The target was the methylated-DNA-[protein]-cysteine S-methyltransferase DNA binding domain-containing protein from Pseudomonas.

Target sequence: MPHSRFQHSDTPETRQAALFGVMAEIPPGKVVSYGQLAELAGLGRAARWVGRTLSRLPEGTTLPWHRVIGADGRISLPSDSLPGIEQRQRLRAEGIIFHNDQVDMRRHRWNPLQACE

Starting minibinder sequence: QRTARARREEFDWLLEIFRKAFRSGGARSELRFVRVMRALRRRFGEDADDPEFRRRWADVRREVDRFERAARRRQ

Backbone model:
């Protein structure tokens, strides 16, 4: 009997694993955008899904959610919110340079891609 | 800050997610599991003095070694 349409490698668990796996590799002092993270994880154009998934991470997670920011270098969390303050503080402690509340993406964007893949 | 118990619970949660995602995927999934588990080890490295974490890492190390050997044979 055919099984092809009921077995899909793109499950919520598989997508989460791909996302969290790439996220765990982002080094201190580097950042990625939500869209870039989605692409690195092999999820295609899924920036909104990435954002929603990160918002559900447990408080105090060891995953470096703070290194994920807007494509223009802006932090989407408000600067007067506790998590927005925390994110900015952690990035500054890692040496991230801000200009007018934007991360200097030329300096800090993570570029992990290898030509052999 | 998080307690050691909370960090162990997060580790177990992430490990379960990765096992479910990669357990049946073949060589490509095996290599991704190895990479992901090494990255996770770096993130939880500061818990090395916790005996419960050492036990968890012993289990994970054996699993990673199995996956790594299988993946290398297929490459």
């Amino acid at each position: 009997m055919p099984h092809s349409r009921f077995q899909h490698s793109d499950t919520p668990e598989t997508r989460q694993a791909a996302l969290f796996g790439v996220m765990a590799e982002i080094p201190p002092g580097k950042v990625v955008s939500y869209g870039q993270l989605a692409e690195l994880a092999g999820l295609g154009r899924a920036a909104r899904w990435v954002g929603r998934t990160l918002s559900r991470l447990p408080e105090g997670t060891t995953l470096p959610w703070h290194r994920v920011i807007g494509a223009d270098g802006r932090i989407s969390l408000p600067s007067d919110s506790l998590p927005g303050i925390e994110q900015r503080q952690r990035l500054r402690a890692e040496g991230i340079i801000f200009h007018n509340d934007q991360v200097d993406m030329r300096r800090h964007r993570w570029n992990p891609l290898q030509a052999c893949e | 800050q998080r307690t050691a118990r909370a960090r162990r619970e997060e580790f177990d949660w992430l490990l379960e997610i990765f096992r479910k995602a990669f357990r049946s995927g073949g060589a490509r999934s095996e290599l991704r599991f190895v990479r992901v588990m090494r990255a996770l080890r770096r993130r939880f490295g500061e818990d090395a003095d916790d005996p419960e974490f050492r036990r968890r890492w012993a289990d994970v190390r054996r699993e990673v070694d199995r996956f790594e050997r299988a993946a290398r044979r297929r490459q």

The structures and binding effects described here, however plausible, were computed rather than measured.

## Variant 1: positions 10, 17 and 43

With proline in place of the binder's Glu10, phenylalanine in place of Ile17 and methionine in place of Arg43, predicted recognition of the target was poorer than in the starting design. No reliable pose emerged, and the replacements were dropped.

In helix 1, Glu10 had hydrogen-bonded to the target's Thr61 and Thr62, while Ile17 lay against its Ala17 and Phe20. In helix 2, Arg43 had hydrogen-bonded to the target's Thr62 backbone. Proline cannot make glutamate's side-chain bonds and tends to disrupt helices, making it a plausible but unproven culprit.

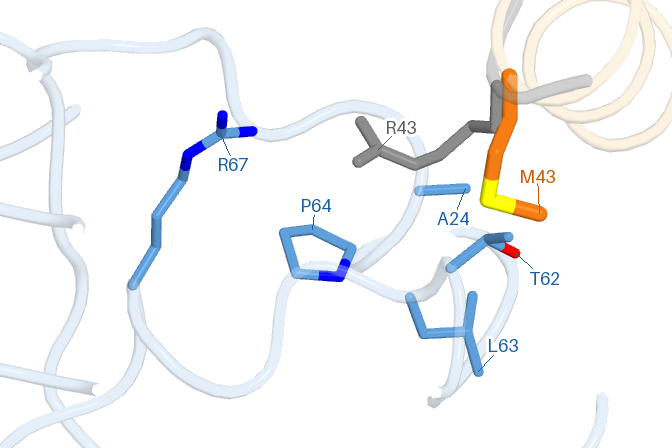
Methionine in place of Arg43, overlaid on the earlier pose near the target's Ala24, Thr62, Pro64 and Arg67, with the old side chain gray, the new one orange and target residues blue. Each close-up shows one of several predicted models, with close polar atoms joined by dashes; a bond that most other predictions lack is treated as absent in the text.

## Variant 2: positions 18, 32 and 39

Carrying leucine in place of Phe18, glutamine in place of Arg32 and asparagine in place of Ala39, the binder was predicted to bind less well than the starting design. Its placement was uncertain, and it was set aside.

Phe18 had covered the target's Ala17, Phe20 and Gly21, whereas Arg32 only grazed the surface. Ala39 had rested on the target's Ala24, where a larger, polar asparagine might fit badly.

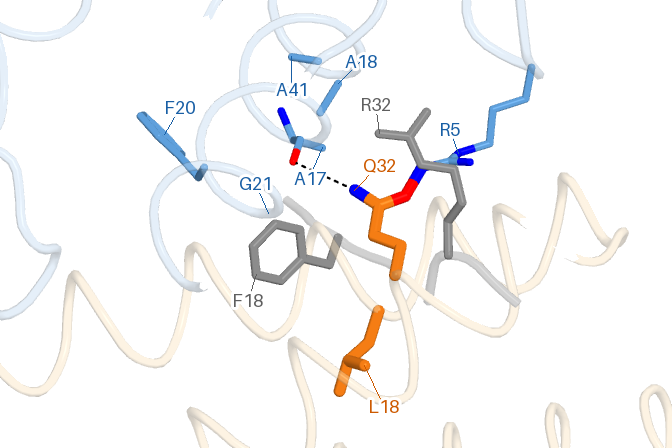
Glutamine in place of Arg32 and leucine in place of Phe18, with the target's Ala17, Ala18, Phe20, Gly21 and Ala41.

## Variant 3: positions 6, 32 and 43

With the starting design as the baseline, glutamine in place of Ala6, lysine in place of Arg32 and histidine in place of Arg43 raised predicted affinity. This became the best design so far.

Neither Gln6 nor Lys32 held a steady contact with the target. Arg43 had put a positive charge close to the target's Arg67. His43 kept the packing against the target's Ala24 and Pro64, and hydrogen-bonded to the backbone of Ala24 instead of Thr62. Histidine is shorter and mostly neutral, so relief of charge repulsion may have helped, although its effect was not isolated.

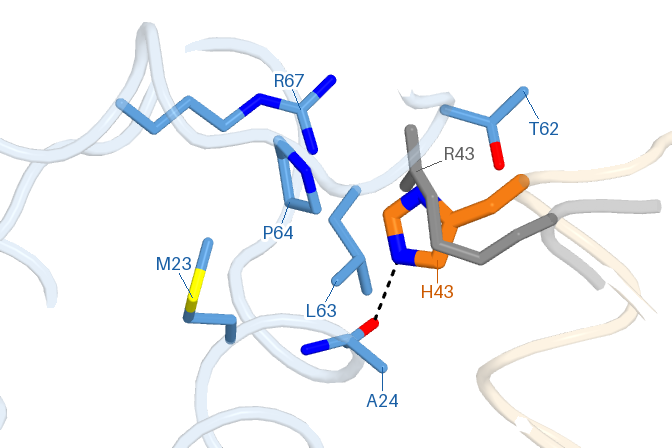
Histidine in place of Arg43, with the target's Ala24, Thr62, Pro64 and Arg67.

## Variant 4: positions 24, 25 and 44

With glutamine in place of Ser24, serine in place of Gly25 and glutamine in place of Phe44, modelled engagement of the target waned sharply. The variant found no dependable pose and was discarded.

Ser24 and Gly25 had made no lasting target contact, and Phe44 only brushed the target's Thr62, so lost contacts explained little. Glycine can adopt backbone angles that other residues resist, and replacing it may have strained the loop after helix 1.

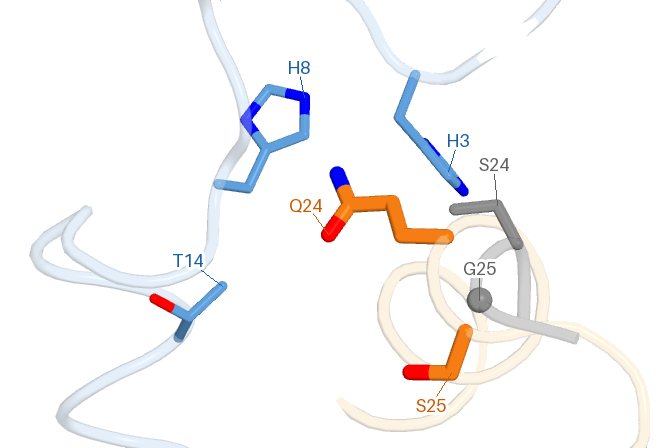
Glutamine in place of Ser24 and serine in place of Gly25, overlaid on the earlier pose with the target's His3, His8 and Thr14.

## Variant 5: position 22

Leucine in place of Phe22, set against the best design so far, gave much stronger predicted binding and was carried forward.

In helix 1, Phe22 had packed against the target's Ala17. Leu22 merely skimmed the target's Phe6, and the binder shifted its pose. This lone replacement earned the credit, but its own contacts did not explain the gain. Perhaps the smaller side chain let the rest of the binder settle more favorably.

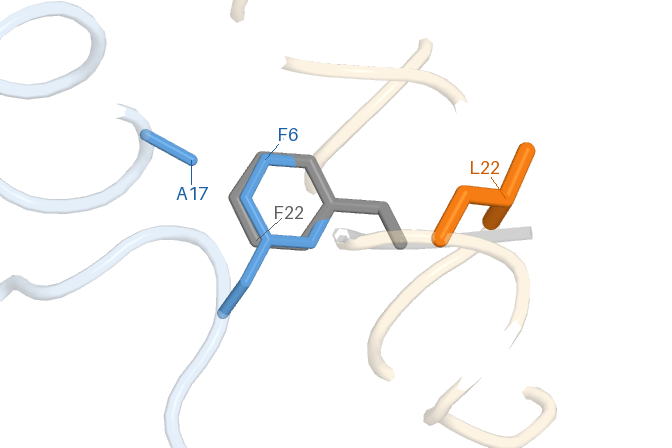
Leucine in place of Phe22, with the target's Phe6 and Ala17.

## Variant 6: position 39

In the variant with leucine in place of Ala39, predicted recognition was far poorer than in the best design so far. Alanine was retained.

Its methyl group had sat against the target's Ala24 and Glu25, whereas the leucine variant could not be placed with confidence. The likely reason was crowding where helix 2 closely approached the target's helix. The setback in variant 2, which included the larger asparagine here, fitted that reading.

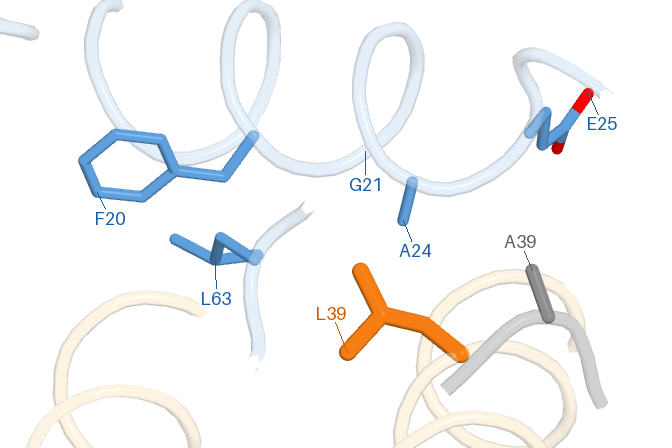
Leucine in place of Ala39, with the target's Phe20, Gly21, Ala24, Glu25 and Leu63.

## Variant 7: positions 24, 40 and 45

Carrying glutamine in place of Ser24, valine in place of Leu40 and alanine in place of Gly45, the binder improved in predicted binding over the best design so far. All three replacements were kept.

The contacts offered no clear reason. Gln24 lightly touched the target's Thr14 and Val40 its Ala24, much as their predecessors had. Ala45, in a loop, stayed off the target, and the binder's Leu14 actually lost its packing on the target's Phe20. Gln24 was evidently tolerable, which pointed to Ser25 or Gln44 as the trouble in variant 4.

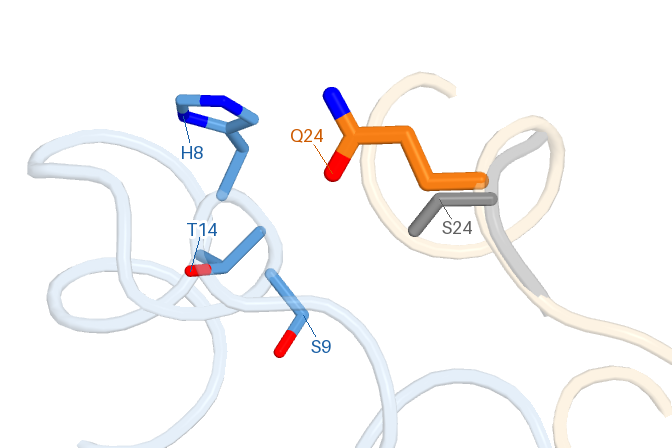
Glutamine in place of Ser24, with the target's His8, Ser9 and Thr14.

## Variant 8: positions 13, 28 and 63

With the best design so far as the baseline, phenylalanine in place of Trp13, glutamate in place of Arg28 and glutamine in place of Glu63 greatly lowered predicted affinity. No trustworthy pose resulted, and none was adopted.

Only Trp13 had contacted the target steadily, its broad indole ring spanning Phe20 in a helix and Pro58 in a loop. Phenylalanine may have been too small to bridge them, though the charge changes elsewhere could also have mattered.

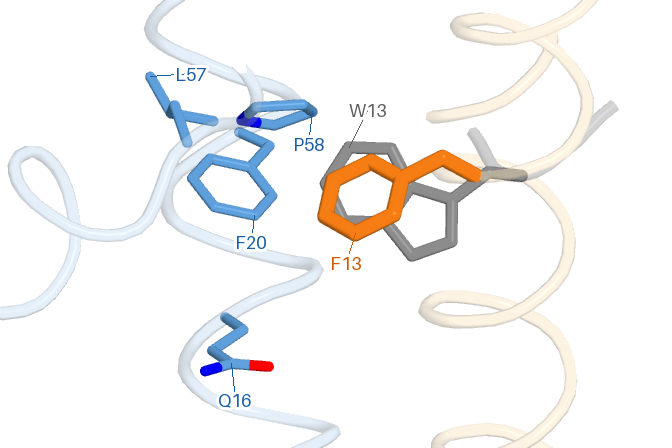
Phenylalanine in place of Trp13, with the target's Gln16, Phe20, Leu57 and Pro58.

## Variant 9: positions 25, 36 and 44

With serine in place of Gly25, alanine in place of Val36 and glutamine in place of Phe44, computed engagement fell far below that of the best design so far. The pose was unresolved and the variant was dropped.

Val36 had packed on the target's Gly21, and Phe44 by now packed on its Thr62. Both replacements removed nonpolar surface. Ser25 and Gln44 had also appeared together in variant 4, so their effects remained entangled.

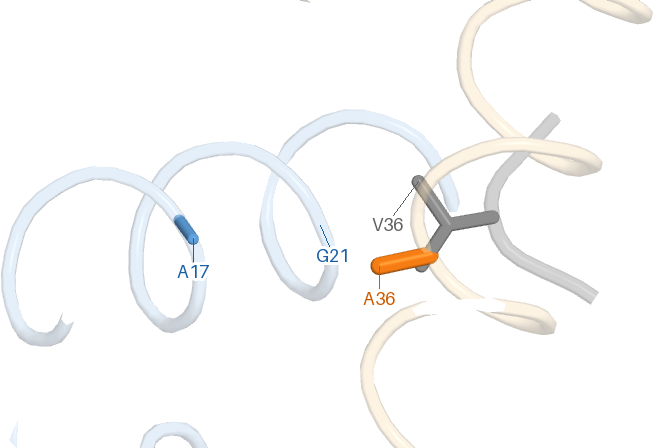
Alanine in place of Val36, with the target's Ala17 and Gly21.

## Variant 10: positions 33, 37 and 67

Histidine in place of Phe33, leucine in place of Met37 and leucine in place of Phe67 gave much weaker predicted binding than the best design so far, and were not kept.

The variant had no convincing pose, yet none of the original residues had steadily contacted the target. These hydrophobic side chains in helices 2 and 3 may have supported the binder's own fold.

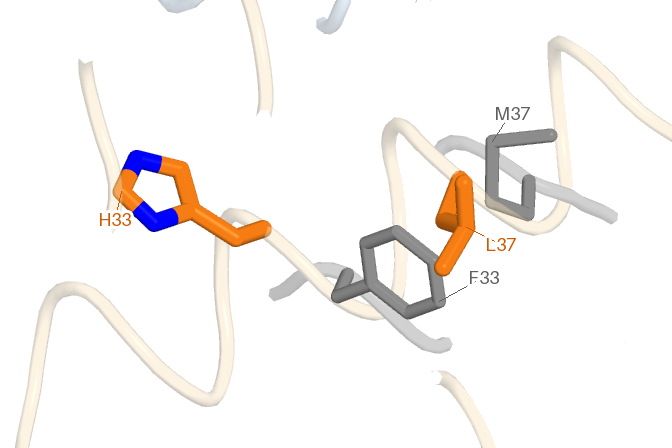
Histidine in place of Phe33 and leucine in place of Met37, with no target residue close enough to be drawn.

## Variant 11: position 58

In the variant with glutamine in place of Ala58, predicted recognition was far poorer than in the best design so far, so alanine stayed.

This position in helix 3 made no steady target contact with either side chain. The contacts left the result unexplained, but it showed that a single replacement away from the interface could matter greatly.

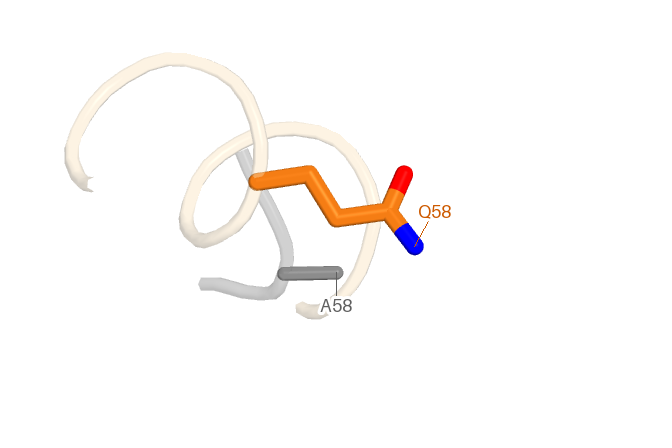
Glutamine in place of Ala58, with no target residue near enough to be shown.

## Variant 12: positions 33, 36 and 47

Carrying histidine in place of Phe33, alanine in place of Val36 and glutamine in place of Asp47, the binder was severely impaired in predicted binding relative to the best design so far. It lacked a reliable pose and was set aside.

Only Val36, against the target's Gly21, had been a steady interface residue. Ala36 and His33 had each appeared in an earlier setback, but always with other replacements, so neither could yet be blamed.

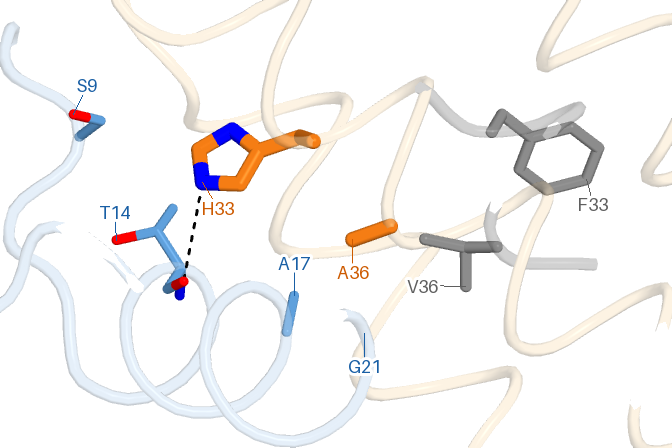
Alanine in place of Val36 and histidine in place of Phe33, with the target's Ser9, Thr14, Ala17 and Gly21.

## Variant 13: position 36

With the best design so far as the baseline, alanine in place of Val36 alone lowered predicted affinity steeply. Valine was retained.

Ala36 scarcely reached the target's Ala17 and Gly21. The binder's Leu14 regained the target's Phe20, and His43 picked up packing and a backbone hydrogen bond with the target's Thr62, but these did not compensate. Glycine leaves a shallow hollow on a helix surface, which branched valine probably filled better. This replacement could have sufficed to undermine variants 9 and 12.

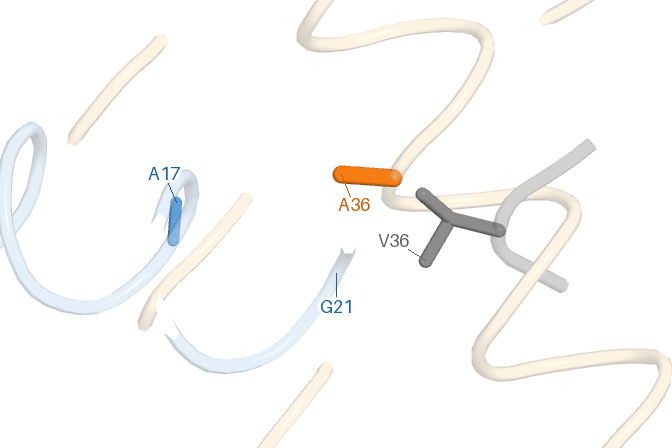
The lone replacement of Val36 by alanine, with the target's Ala17 and Gly21.

## Variant 14: positions 14, 35 and 36

With valine in place of Leu14, methionine in place of Arg35 and proline in place of Val36, modelled engagement waned markedly against the best design so far. No credible pose remained, and the variant was discarded.

Leu14 had packed on the target's Leu63, which shorter valine might not reach. Arg35 had formed a salt bridge with the target's Glu25, impossible for uncharged methionine. Proline displaced the sensitive valine and could have kinked helix 2. Any of these might have contributed.

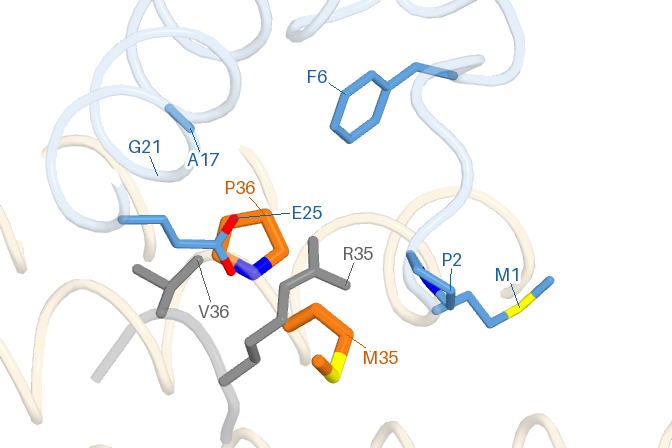
Proline in place of Val36 and methionine in place of Arg35, with the target's Ala17, Gly21 and Glu25.

## Variant 15: positions 17, 18 and 43

Leucine in place of Ile17, asparagine in place of Phe18 and isoleucine in place of His43 gave predicted binding roughly equivalent to the best design so far, which stayed unchanged.

Leu17 kept the target's Ala17 and Phe20 and also reached its Glu13 and Gln16, while Asn18 only grazed Ala17. Ile43 gave up the hydrogen bond to the target's Ala24 and packed on its Thr62, Leu63 and Pro64. The binder's Leu14 regained the target's Phe20, but Trp13 lost Pro58. Gains and losses may have cancelled. Neither the Phe18 ring nor the His43 hydrogen bond was indispensable in this combination.

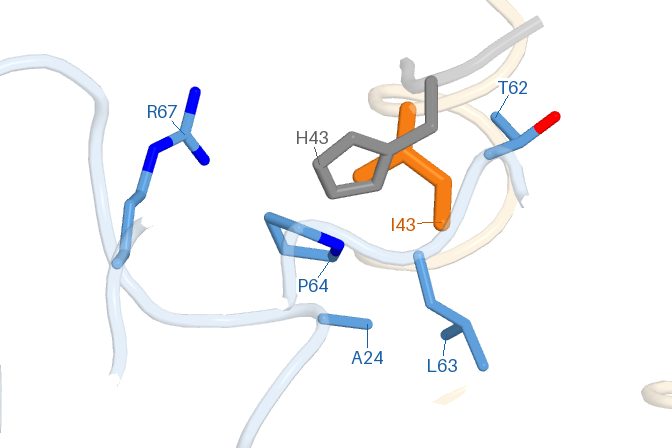
Isoleucine in place of His43, with the target's Ala24, Thr62, Leu63 and Pro64.

## Variant 16: positions 2, 13 and 21

In the variant with tyrosine in place of each of Arg2, Trp13 and Ala21, predicted recognition was far poorer than in the best design so far. Its pose was uncertain, and it went no further.

Arg2, near the binder's N terminus, had hydrogen-bonded to the backbone of the target's Gly60. Trp13 again gave way to a smaller ring, while Ala21, which had just touched the target's Ala17, became much bulkier. Lost contacts and crowding were both possible causes.

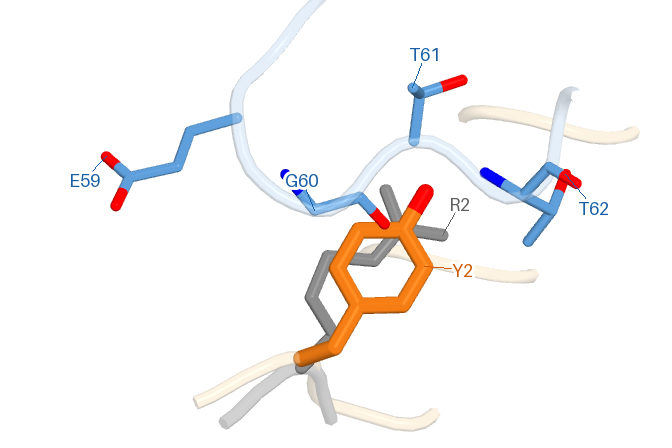
Tyrosine in place of Arg2, overlaid on the earlier pose with the target's Glu59, Gly60, Thr61 and Thr62.

## Variant 17: positions 9, 19 and 36

Carrying lysine in place of Glu9, glutamate in place of Arg19 and alanine in place of Val36, the binder was predicted to bind much less well than the best design so far. None was carried forward.

Both charge reversals lay outside the steady contacts, and Ala36 again made only glancing contact. The binder's Phe18 lost the target's Phe20 and Gly21, and Ala39 lost its Ala24. New packing by Leu14 on the target's Phe20, and by Ala21 on its Glu13 and Thr14, did not make up the difference. Given variant 13, Ala36 was the likeliest cause.

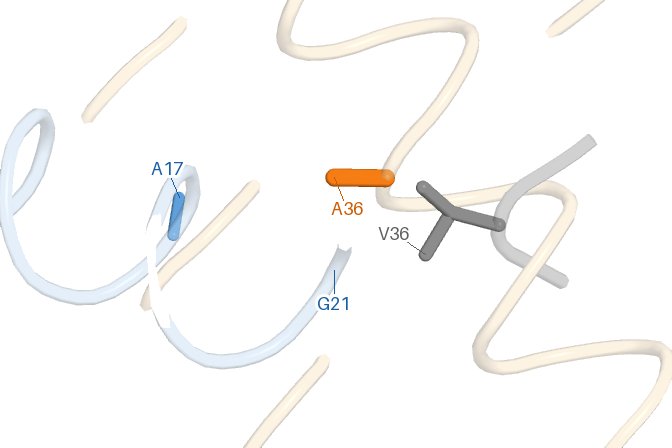
Alanine in place of Val36, beside the target's Ala17 and Gly21.

## Variant 18: positions 13, 17 and 64

With the best design so far as the baseline, phenylalanine in place of Trp13, threonine in place of Ile17 and alanine in place of Val64 sharply lowered predicted affinity. The variant had no dependable pose and was dropped.

Trp13 and Ile17 had both packed on the target's Phe20. A smaller ring and a polar threonine probably covered that hydrophobic patch less well. Val64 had no steady target contact, though an effect on helix 3 could not be excluded.

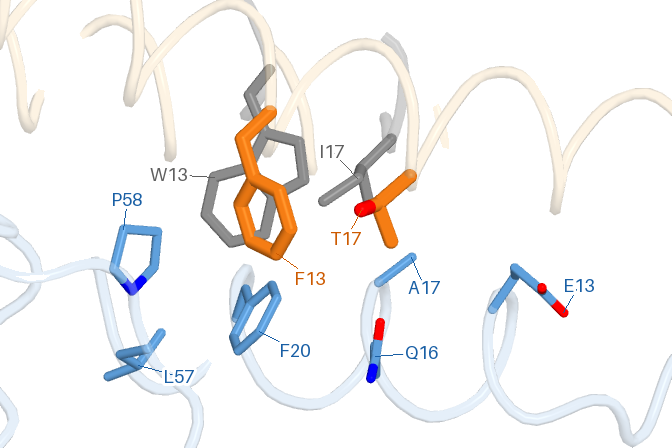
Threonine in place of Ile17 and phenylalanine in place of Trp13, with the target's Ala17, Phe20 and Pro58.

## What the predictions favored

The overall best was variant 7, which had a confidently modelled interface and far stronger predicted binding than the start. It carried Gln6, Leu22, Gln24, Lys32, Val40, His43 and Ala45.

Final sequence: QRTARQRREEFDWLLEIFRKALRQGGARSELKFVRVMRAVRRHFAEDADDPEFRRRWADVRREVDRFERAARRRQ

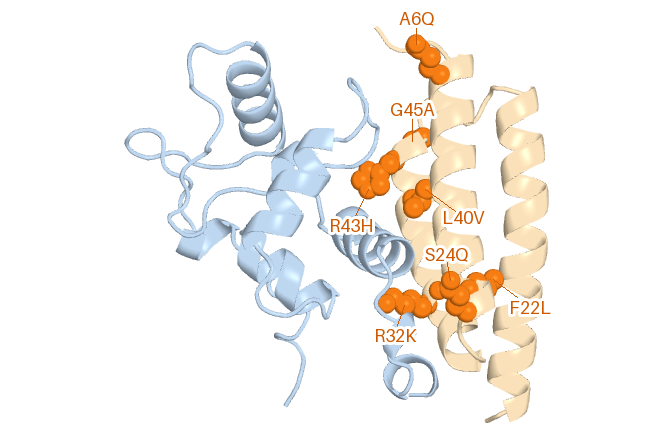
The final complex, with the target pale blue, the binder pale orange and side chains that differ from the start as orange spheres.

On helix 1, the predictions favored hydrophobic cover for the target's Ala17, Phe20, Gly21, Pro58 and Leu63, supplied by the binder's Trp13, Leu14, Ile17 and Phe18. Smaller rings at position 13 always fared badly, though never alone, while Leu17 with Asn18 was tolerated in one combination. Leucine was clearly preferred to phenylalanine at position 22.

On helix 2, size appeared decisive: valine at position 36 against the target's Gly21, and alanine at position 39 against its Ala24 and Glu25. An uncharged residue seemed suitable at position 43, near the target's Arg67, although the methionine-containing variant fared worse. Phe44 added packing on the target's Thr62.

Polar contacts bordered this surface, with the binder's Arg2 bonding to the target's Gly60, Glu10 to Thr61 and Thr62, and Arg35 to Glu25. None was tested alone. The predictions argued most directly against shrinking Val36, enlarging Ala39 or putting glutamine at position 58, and more tentatively against proline in the binding helices or disturbing Gly25 and the hydrophobic residues that may support the fold.